Student: The target is 4-oxalocrotonate tautomerase from Micrococcaceae, with this sequence: MQILTEIRVNQPTEIDEKLEAAVRAAHEDARTKGKHGVLVIRRSFEHYSVLLSPDVPFGQTYERDQAMRN

The binder is a nanobody, which starts as: EVQLLESGGGEVQPGGSLRLSCAASGFTSGLNIYHWYRQAPGKQREWVSTIFSDGGTYYAESVKGRFTISRDNAKNTLYLQMSSLRAEDTAVYYCARLSYGPNARTVWGQGTLVTVKP

Predicted complex (target, then binder):
């Protein structure tokens, strides 16, 4: 896996804008490599990682929630 | 095609209650982070509430304690329960969600009008 972007937010209003930009950029990078999809990991309320993963089909975006709100 | 469709708006008296719905269709797999926004005439769109896939909820200070965001996964529907409505709550209410496809973008509904009579 290759981490492309680390995102930190202080308010929910920042989430969509920052994720949208990072996910779009990750898909552009994946097109040059041709095999990996995009994985978005929510590490906490304020912290997200966007990466290319061989476990995600090309052209798709999957999410993993590691914040564990239980 | 990804779509969000709001409903449930209408006229109410101050102190009244309404429940807004947002039906989601065409979205694929992944975590679903949903937002409610509102826009009063002549003003910028402002954030109201967010619900995360893990059930975490967040509210703008102006609505905290009066509005409740929730979701029904079986119906792919997002809700906003509004209580103790005030004239300042008059606005078109929009739901929004990020579409993660190859052309990642925020998807907006058409909006539903809430009018709180003086």
């Amino acid at each position: 896996m290759q981490i492309l972007t680390e995102i930190r937010v202080n308010q929910p209003t920042e989430i969509d804008e920052k994720l949208e930009a990072a996910v779009r950029a990750a898909h552009e990078d994946a097109r040059t490599k041709g095999k990996h999809g995009v994985l978005v990991i929510r590490r906490s309320f304020e912290h997200y990682s966007v990466l290319l993963s061989p476990d995600v089909p090309f052209g798709q975006t999957y999410e993993r929630d590691q914040a564990m709100r239980n | 095609e990804v779509q969000l469709l709001e409903s449930g708006g209408g006229e109410v008296q101050p102190g009244g209650s309404l429940r807004l719905s947002c039906a989601a269709s065409g979205f694929t797999s992944g975590l679903n982070i949903y937002h409610w926004y509102r826009q009063a005439p002549g003003k910028q769109r402002e954030w109201v509430s967010t619900i995360f896939s893990d059930g975490g909820t967040y509210y703008a200070e102006s609505v905290k304690g009066r509005f409740t965001i929730s979701r029904d996964n079986a119906k792919n529907t997002l809700y906003l329960q509004m209580s103790s409505l005030r004239a300042e709550d008059t606005a078109v209410y929009y739901c929004a969600r990020l579409s993660y496809g190859p052309n990642a973008r925020t998807v907006w509904g058409q909006g539903t009008l809430v009018t709180v009579k003086p």

What is the site like?

Tutor: It spans helices, strands and loops, mixing nonpolar target residues such as P12, I15, L19 and V40 with charged ones such as D16, R24, R42 and E63. All structures and binding effects here are computed, not measured. Numbering runs sequentially along each chain, without an antibody scheme.

Student: Call the best design so far the incumbent. What do the binder replacements L31K, P102A and A104K do?

Tutor: L31 sits in CDR1 and the others in CDR3, with unknown contacts because the starting design has no reliable placement. The predicted effect is negative. This more positively charged mutant is also unplaced, leaving the cause open.

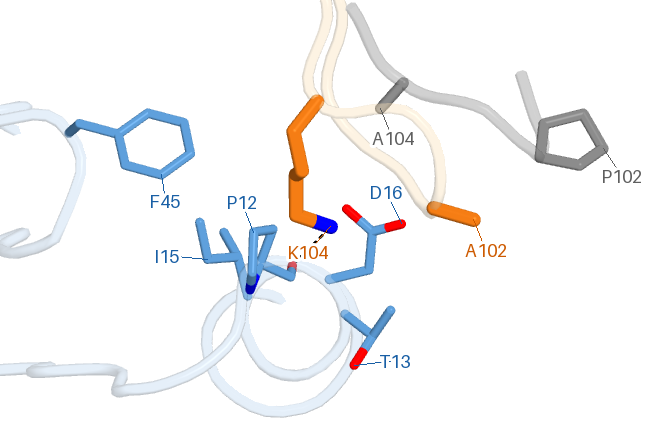
A104K and P102A, with the old binder laid onto the new pose, show old side chains in gray, new ones in orange and target P12, T13, I15, D16 and F45 in blue. These views use one predicted model apiece and draw its polar contacts as dashes; some don't hold up in repeat predictions, and the text doesn't count them.

Student: What about T50I and Y58S in CDR2, with L98N in CDR3?

Tutor: Their original partners are likewise unknown. The predicted effect is negative, and no dependable pose emerges to explain it.

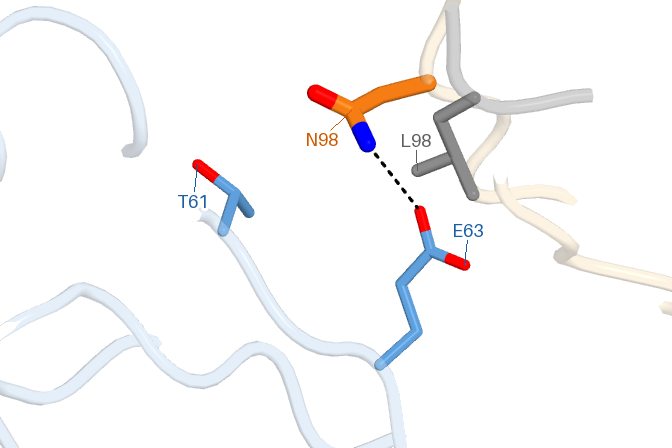
L98N appears with target T61 and E63, the old binder laid onto the new pose.

Student: And T106H alone?

Tutor: This CDR3 threonine has no established contacts yet. Exchanging its small hydroxyl side chain for a ring has a negative predicted effect. The placement remains too uncertain to say why.

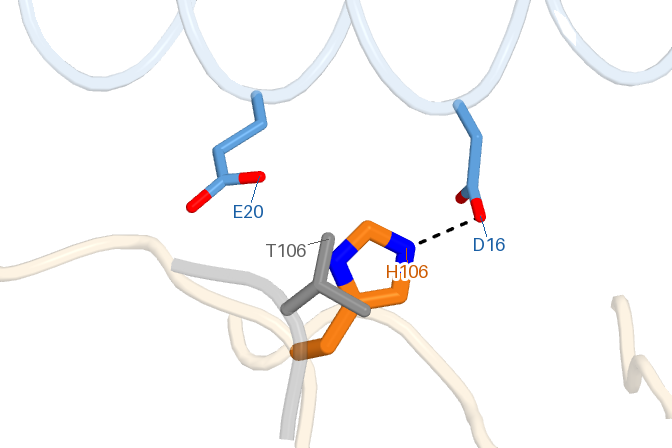
T106H is shown with target D16 and E20.

Student: How does L31F fare?

Tutor: It turns the CDR1 leucine, whose partners are unresolved, into a larger, aromatic residue. The predicted effect is about neutral and the pose still doubtful. The starting design remains the incumbent.

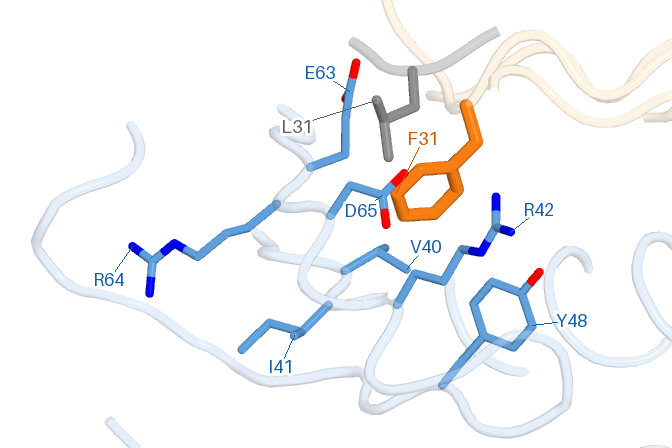
L31F is shown with target residues including V40, R42, Y48 and E63.

Student: What of G55N in CDR2, with L98F and Y100F in CDR3?

Tutor: Again, the old contacts are unknown. The predicted effect is positive, and this mutant becomes the incumbent, carrying all three replacements forward. It has a credible pose: binder F98 rests against target D16, L19 and E20, while F100 meets target L19, V40 and E63. Binder N55 makes no lasting contact. The rings plausibly cover nonpolar surface around L19 and the carbon portions of nearby acidic side chains, though no replacement can be credited separately.

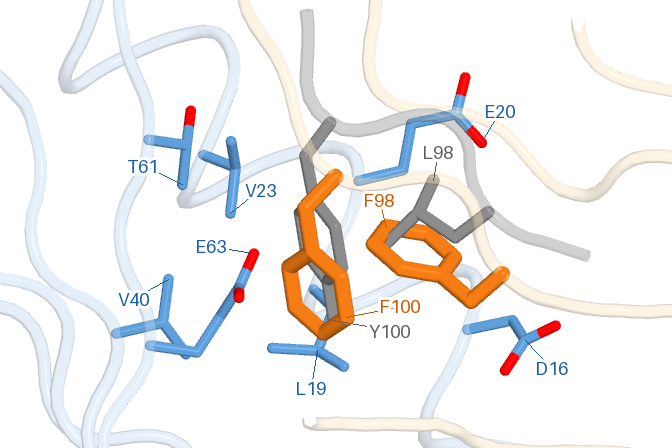
Y100F and L98F appear with target residues including D16, L19, E20, V40 and E63.

Student: What happens with I33R, G101N and P102N?

Tutor: In CDR1, I33 lies against target I15. In CDR3, G101 grazes target V23, H27 and T61, and P102 leans on H27. Together the replacements have a negative predicted effect, and the pose becomes uncertain. A charge beside nonpolar I15 may be costly, as may losing the glycine and proline that shape the loop.

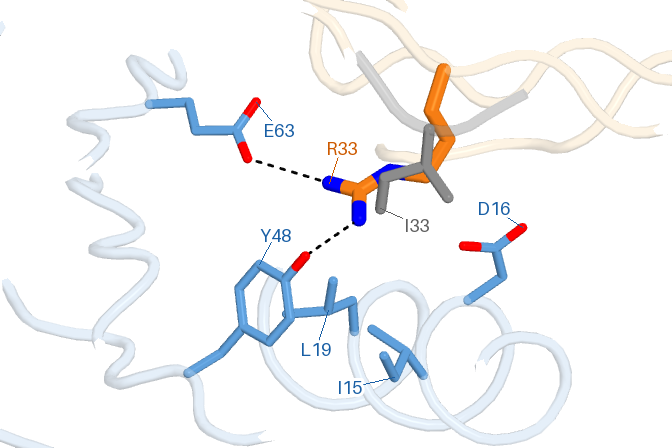
I33R is shown with target residues including I15, D16 and L19.

Student: And I33Y, D54S and F100Y?

Tutor: Binder I33 touches target I15, D54 in CDR2 forms a salt bridge with target R42, and F100 covers target L19, V40 and E63. The predicted effect is strongly negative, with no trustworthy placement. Restoring the hydroxyl at position 100 could put a polar group against nonpolar surface, but added bulk at 33 or the lost charge could also matter.

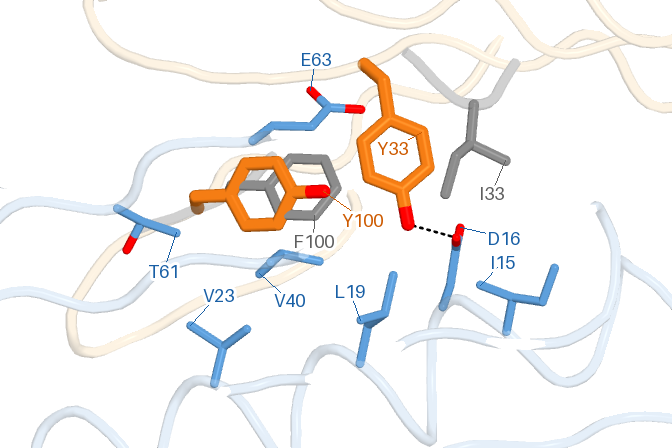
F100Y and I33Y appear with target residues including I15, L19, V40 and E63.

Student: How about F98Y, G101P and N103E, all in CDR3?

Tutor: F98 lies along target D16, L19 and E20, G101 brushes target V23, H27 and T61, and N103 hydrogen-bonds to target R24. A large negative effect is predicted, and the new contacts cannot be resolved. The tyrosine hydroxyl may fit poorly, or proline may forbid a backbone shape that glycine allows.

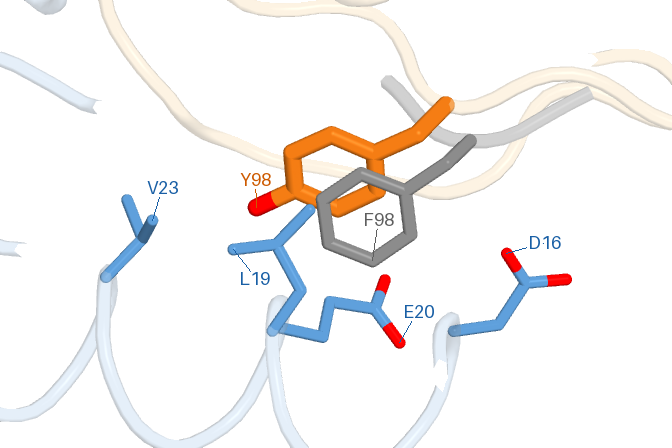
F98Y is shown with target D16, L19, E20 and V23.

Student: What do Y58R, N103D and A104S give?

Tutor: Binder Y58 rests on target P12 and F45. N103 and the backbone of A104 hydrogen-bond to target R24, and A104 also touches target V23. Here the predicted effect is negative, and the pose is unreliable. More polar residues at 58 and 104 may weaken nonpolar packing, and an acid that might pair with R24 does not rescue the combination.

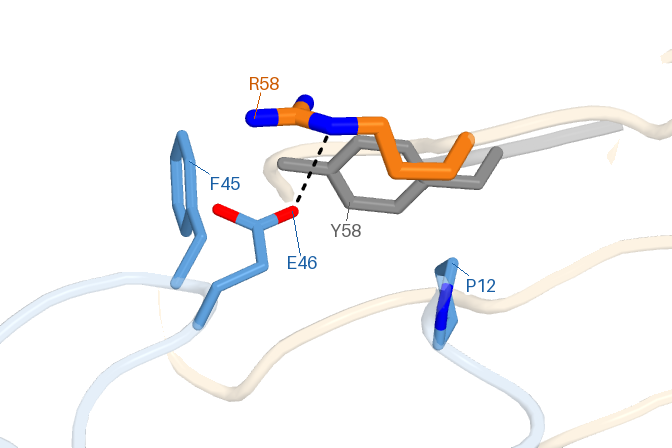
Y58R appears with target P12, F45 and E46.

Student: Suppose CDR3 takes F98Y, P102Y and N103Y.

Tutor: The old residues follow a target helix: F98 at its D16, L19 and E20, P102 at its H27, and N103 at its R24. The predicted effect is sharply negative. No firm pose results, so crowding along that helix is only a guess.

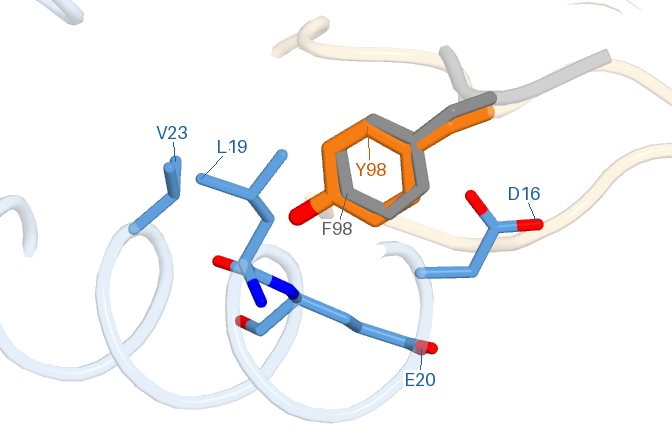
F98Y is drawn with target D16, L19, E20 and V23.

Student: And Y58M, F98E and N103Y?

Tutor: These alter the binder's contacts with target P12 and F45, with D16, L19 and E20, and with R24, respectively. This mutant's predicted effect is strongly negative, and its placement is unclear. Glutamate at 98 would probably be repelled by target D16 and E20, although its share is not isolated.

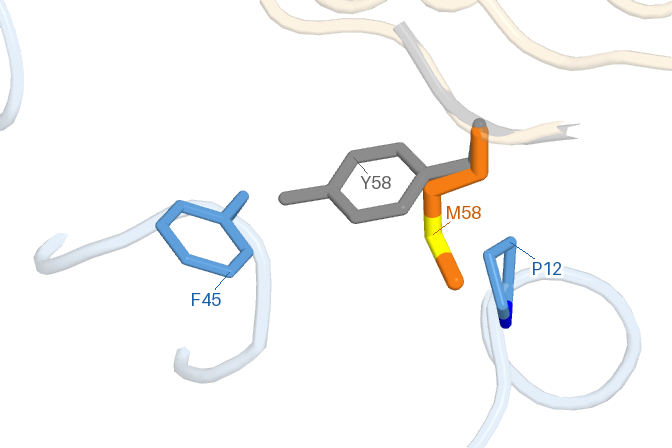
Y58M appears with target P12 and F45, the mutant laid onto the incumbent's pose.

Student: What does F52Y do by itself?

Tutor: In CDR2, F52 presses against target R42 and F45. The predicted effect is negative, and confidence in the pose is lost. Since only a hydroxyl is added, the position may have little tolerance for extra length or polarity.

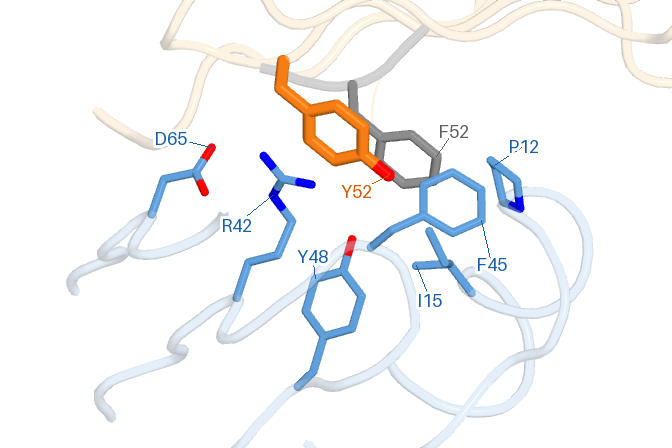
F52Y is shown with target residues including R42, F45 and Y48.

Student: And F98W by itself?

Tutor: Binder F98 sits against target D16, L19 and E20. Tryptophan has a large negative predicted effect and leaves no dependable pose. Being aromatic is apparently not enough, and the bigger ring system may not fit against the helix.

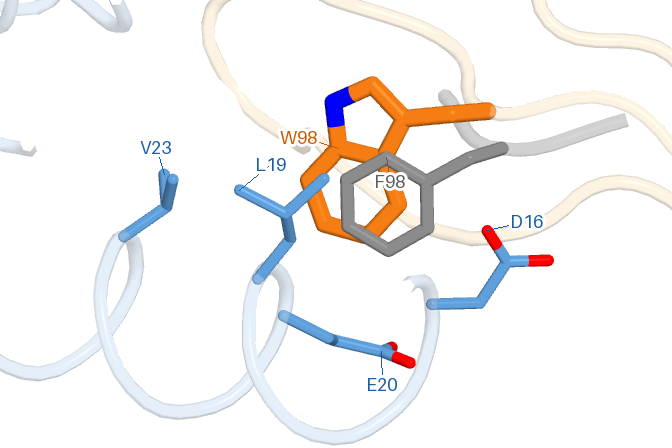
F98W appears with target D16, L19, E20 and V23.

Student: What about G30A, F52K and F98Y?

Tutor: G30 in CDR1 skims target E63, F52 meets target R42 and F45, and F98 covers the same helical patch around target L19. The predicted effect is heavily negative, with contacts unresolved. Lysine could repel R42. Every mutant containing F98Y fares far worse, which casts suspicion on it, but it never appears alone.

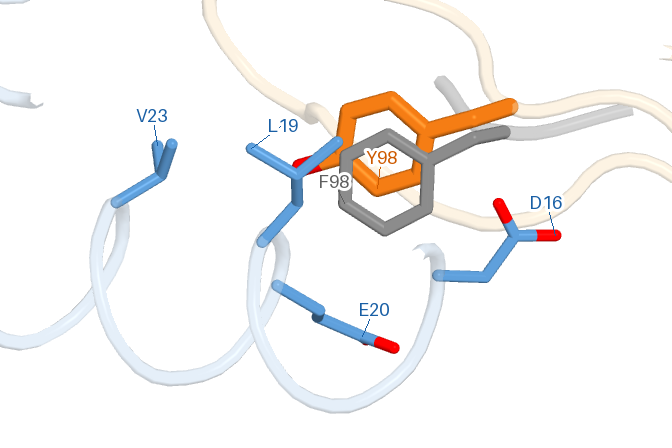
F98Y is pictured with target D16, L19, E20 and V23.

Student: How does F52I fare?

Tutor: It removes the ring lying against target R42 and F45. The predicted effect is strongly positive, making this mutant the incumbent. I52 keeps only the R42 contact, while binder L31 gains packing against target Y48 and a backbone hydrogen bond to target E63. Binder S29 loses its hydrogen bond to E63, D54 its salt bridge to R42, and Y58 its contact with F45. A smaller nonpolar side chain may let CDR1 settle more snugly, outweighing those losses.

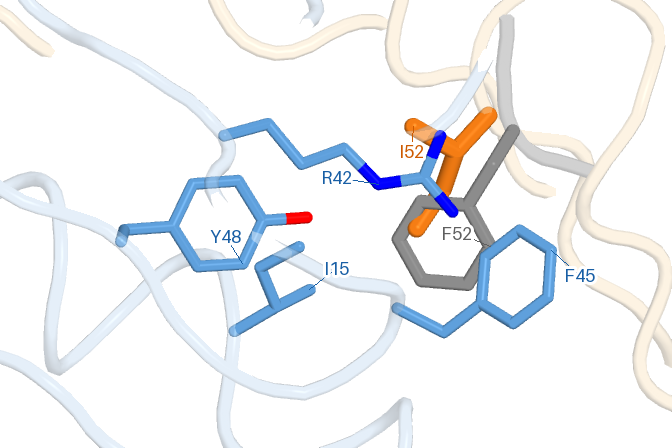
F52I is shown with target I15, R42, F45 and Y48.

Student: What happens with F100S on that incumbent?

Tutor: Binder F100 spans target L19, V40 and E63. The predicted effect is negative, by a wide margin. Serine touches and hydrogen-bonds to E63, and binder T106 gains hydrogen bonding to target E20, but position 100 no longer reaches L19 or V40. The new polar contacts apparently cannot make up for uncovering that nonpolar patch.

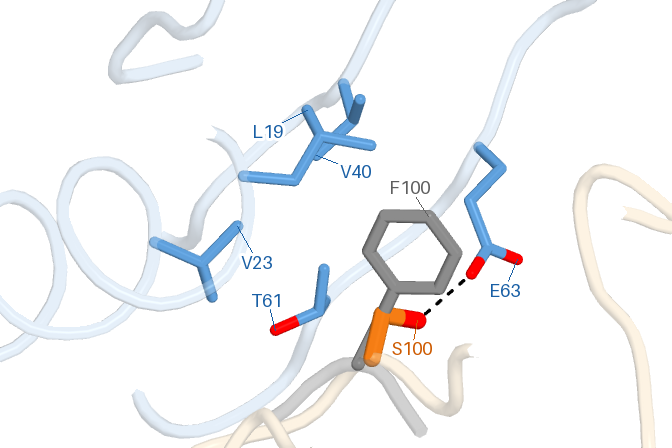
F100S appears with target L19, V23, V40, T61 and E63.

Student: And L31I, I52D and G56S?

Tutor: Binder L31 nestles among target R42, Y48, E63 and D65, with its backbone bonded to E63. I52 touches R42, and G56 in CDR2 just reaches target R42 and F45. The predicted effect is negative. I31 loses Y48 but keeps the rest, D52 forms a salt bridge with R42, and S56 hydrogen-bonds to target R69. Binder D54 gains packing against F45 and R69, plus a salt bridge to the latter. Lost nonpolar packing and the cost of stripping water from charges may outweigh these gains, though the replacements cannot be separated.

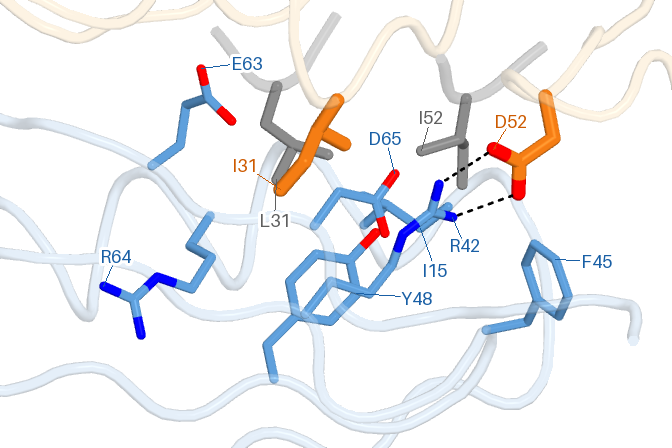
L31I and I52D appear with target residues including R42, F45, Y48, E63 and D65.

Student: Which design is best overall?

Tutor: The incumbent carrying F52I, G55N, L98F and Y100F. Its predicted binding is far better than the start's, with moderate confidence in the interface. Its sequence is: EVQLLESGGGEVQPGGSLRLSCAASGFTSGLNIYHWYRQAPGKQREWVSTIISDNGTYYAESVKGRFTISRDNAKNTLYLQMSSLRAEDTAVYYCARFSFGPNARTVWGQGTLVTVKP

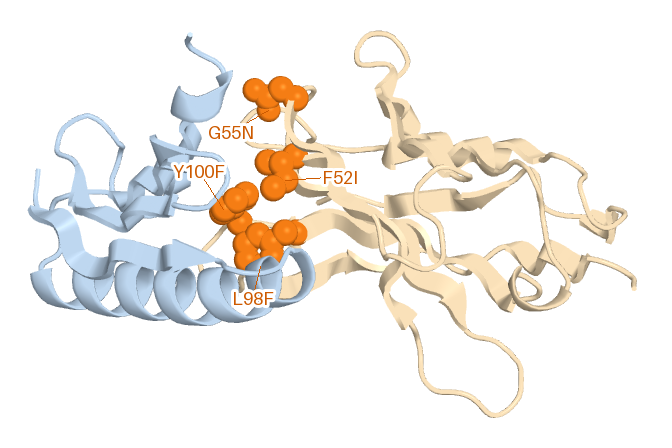
The whole final complex shows the target in pale blue and the binder in pale orange, with side chains that differ from the start as orange spheres.

Student: What does this target want from a binder?

Tutor: The predictions favor phenylalanines at binder positions 98 and 100, covering target L19 and its neighbors, and a compact nonpolar isoleucine at 52 against target R42. In the favored model, binder L31 reaches target Y48, I33 meets target I15, and T50, Y58 and framework W47 gather around target P12. Binder P102 and A104 rest on target H27 and V23.

Hydrogen bonds surround this packing: binder H35 and T106 to target D16, S53 to target D65, N103 and the A104 backbone to target R24, and the L31 backbone to target E63. Most of these supporting positions are not tested individually, so their preferences are less certain.

The clearest things to avoid are tryptophan at 98, serine at 100 and tyrosine at 52. Tyrosine at 98 and charges at 52 or 98 are also suspect, though only from combined replacements. Overall, the predictions favor nonpolar side chains of fitting size over extra hydrogen bonds or salt bridges gained at their expense.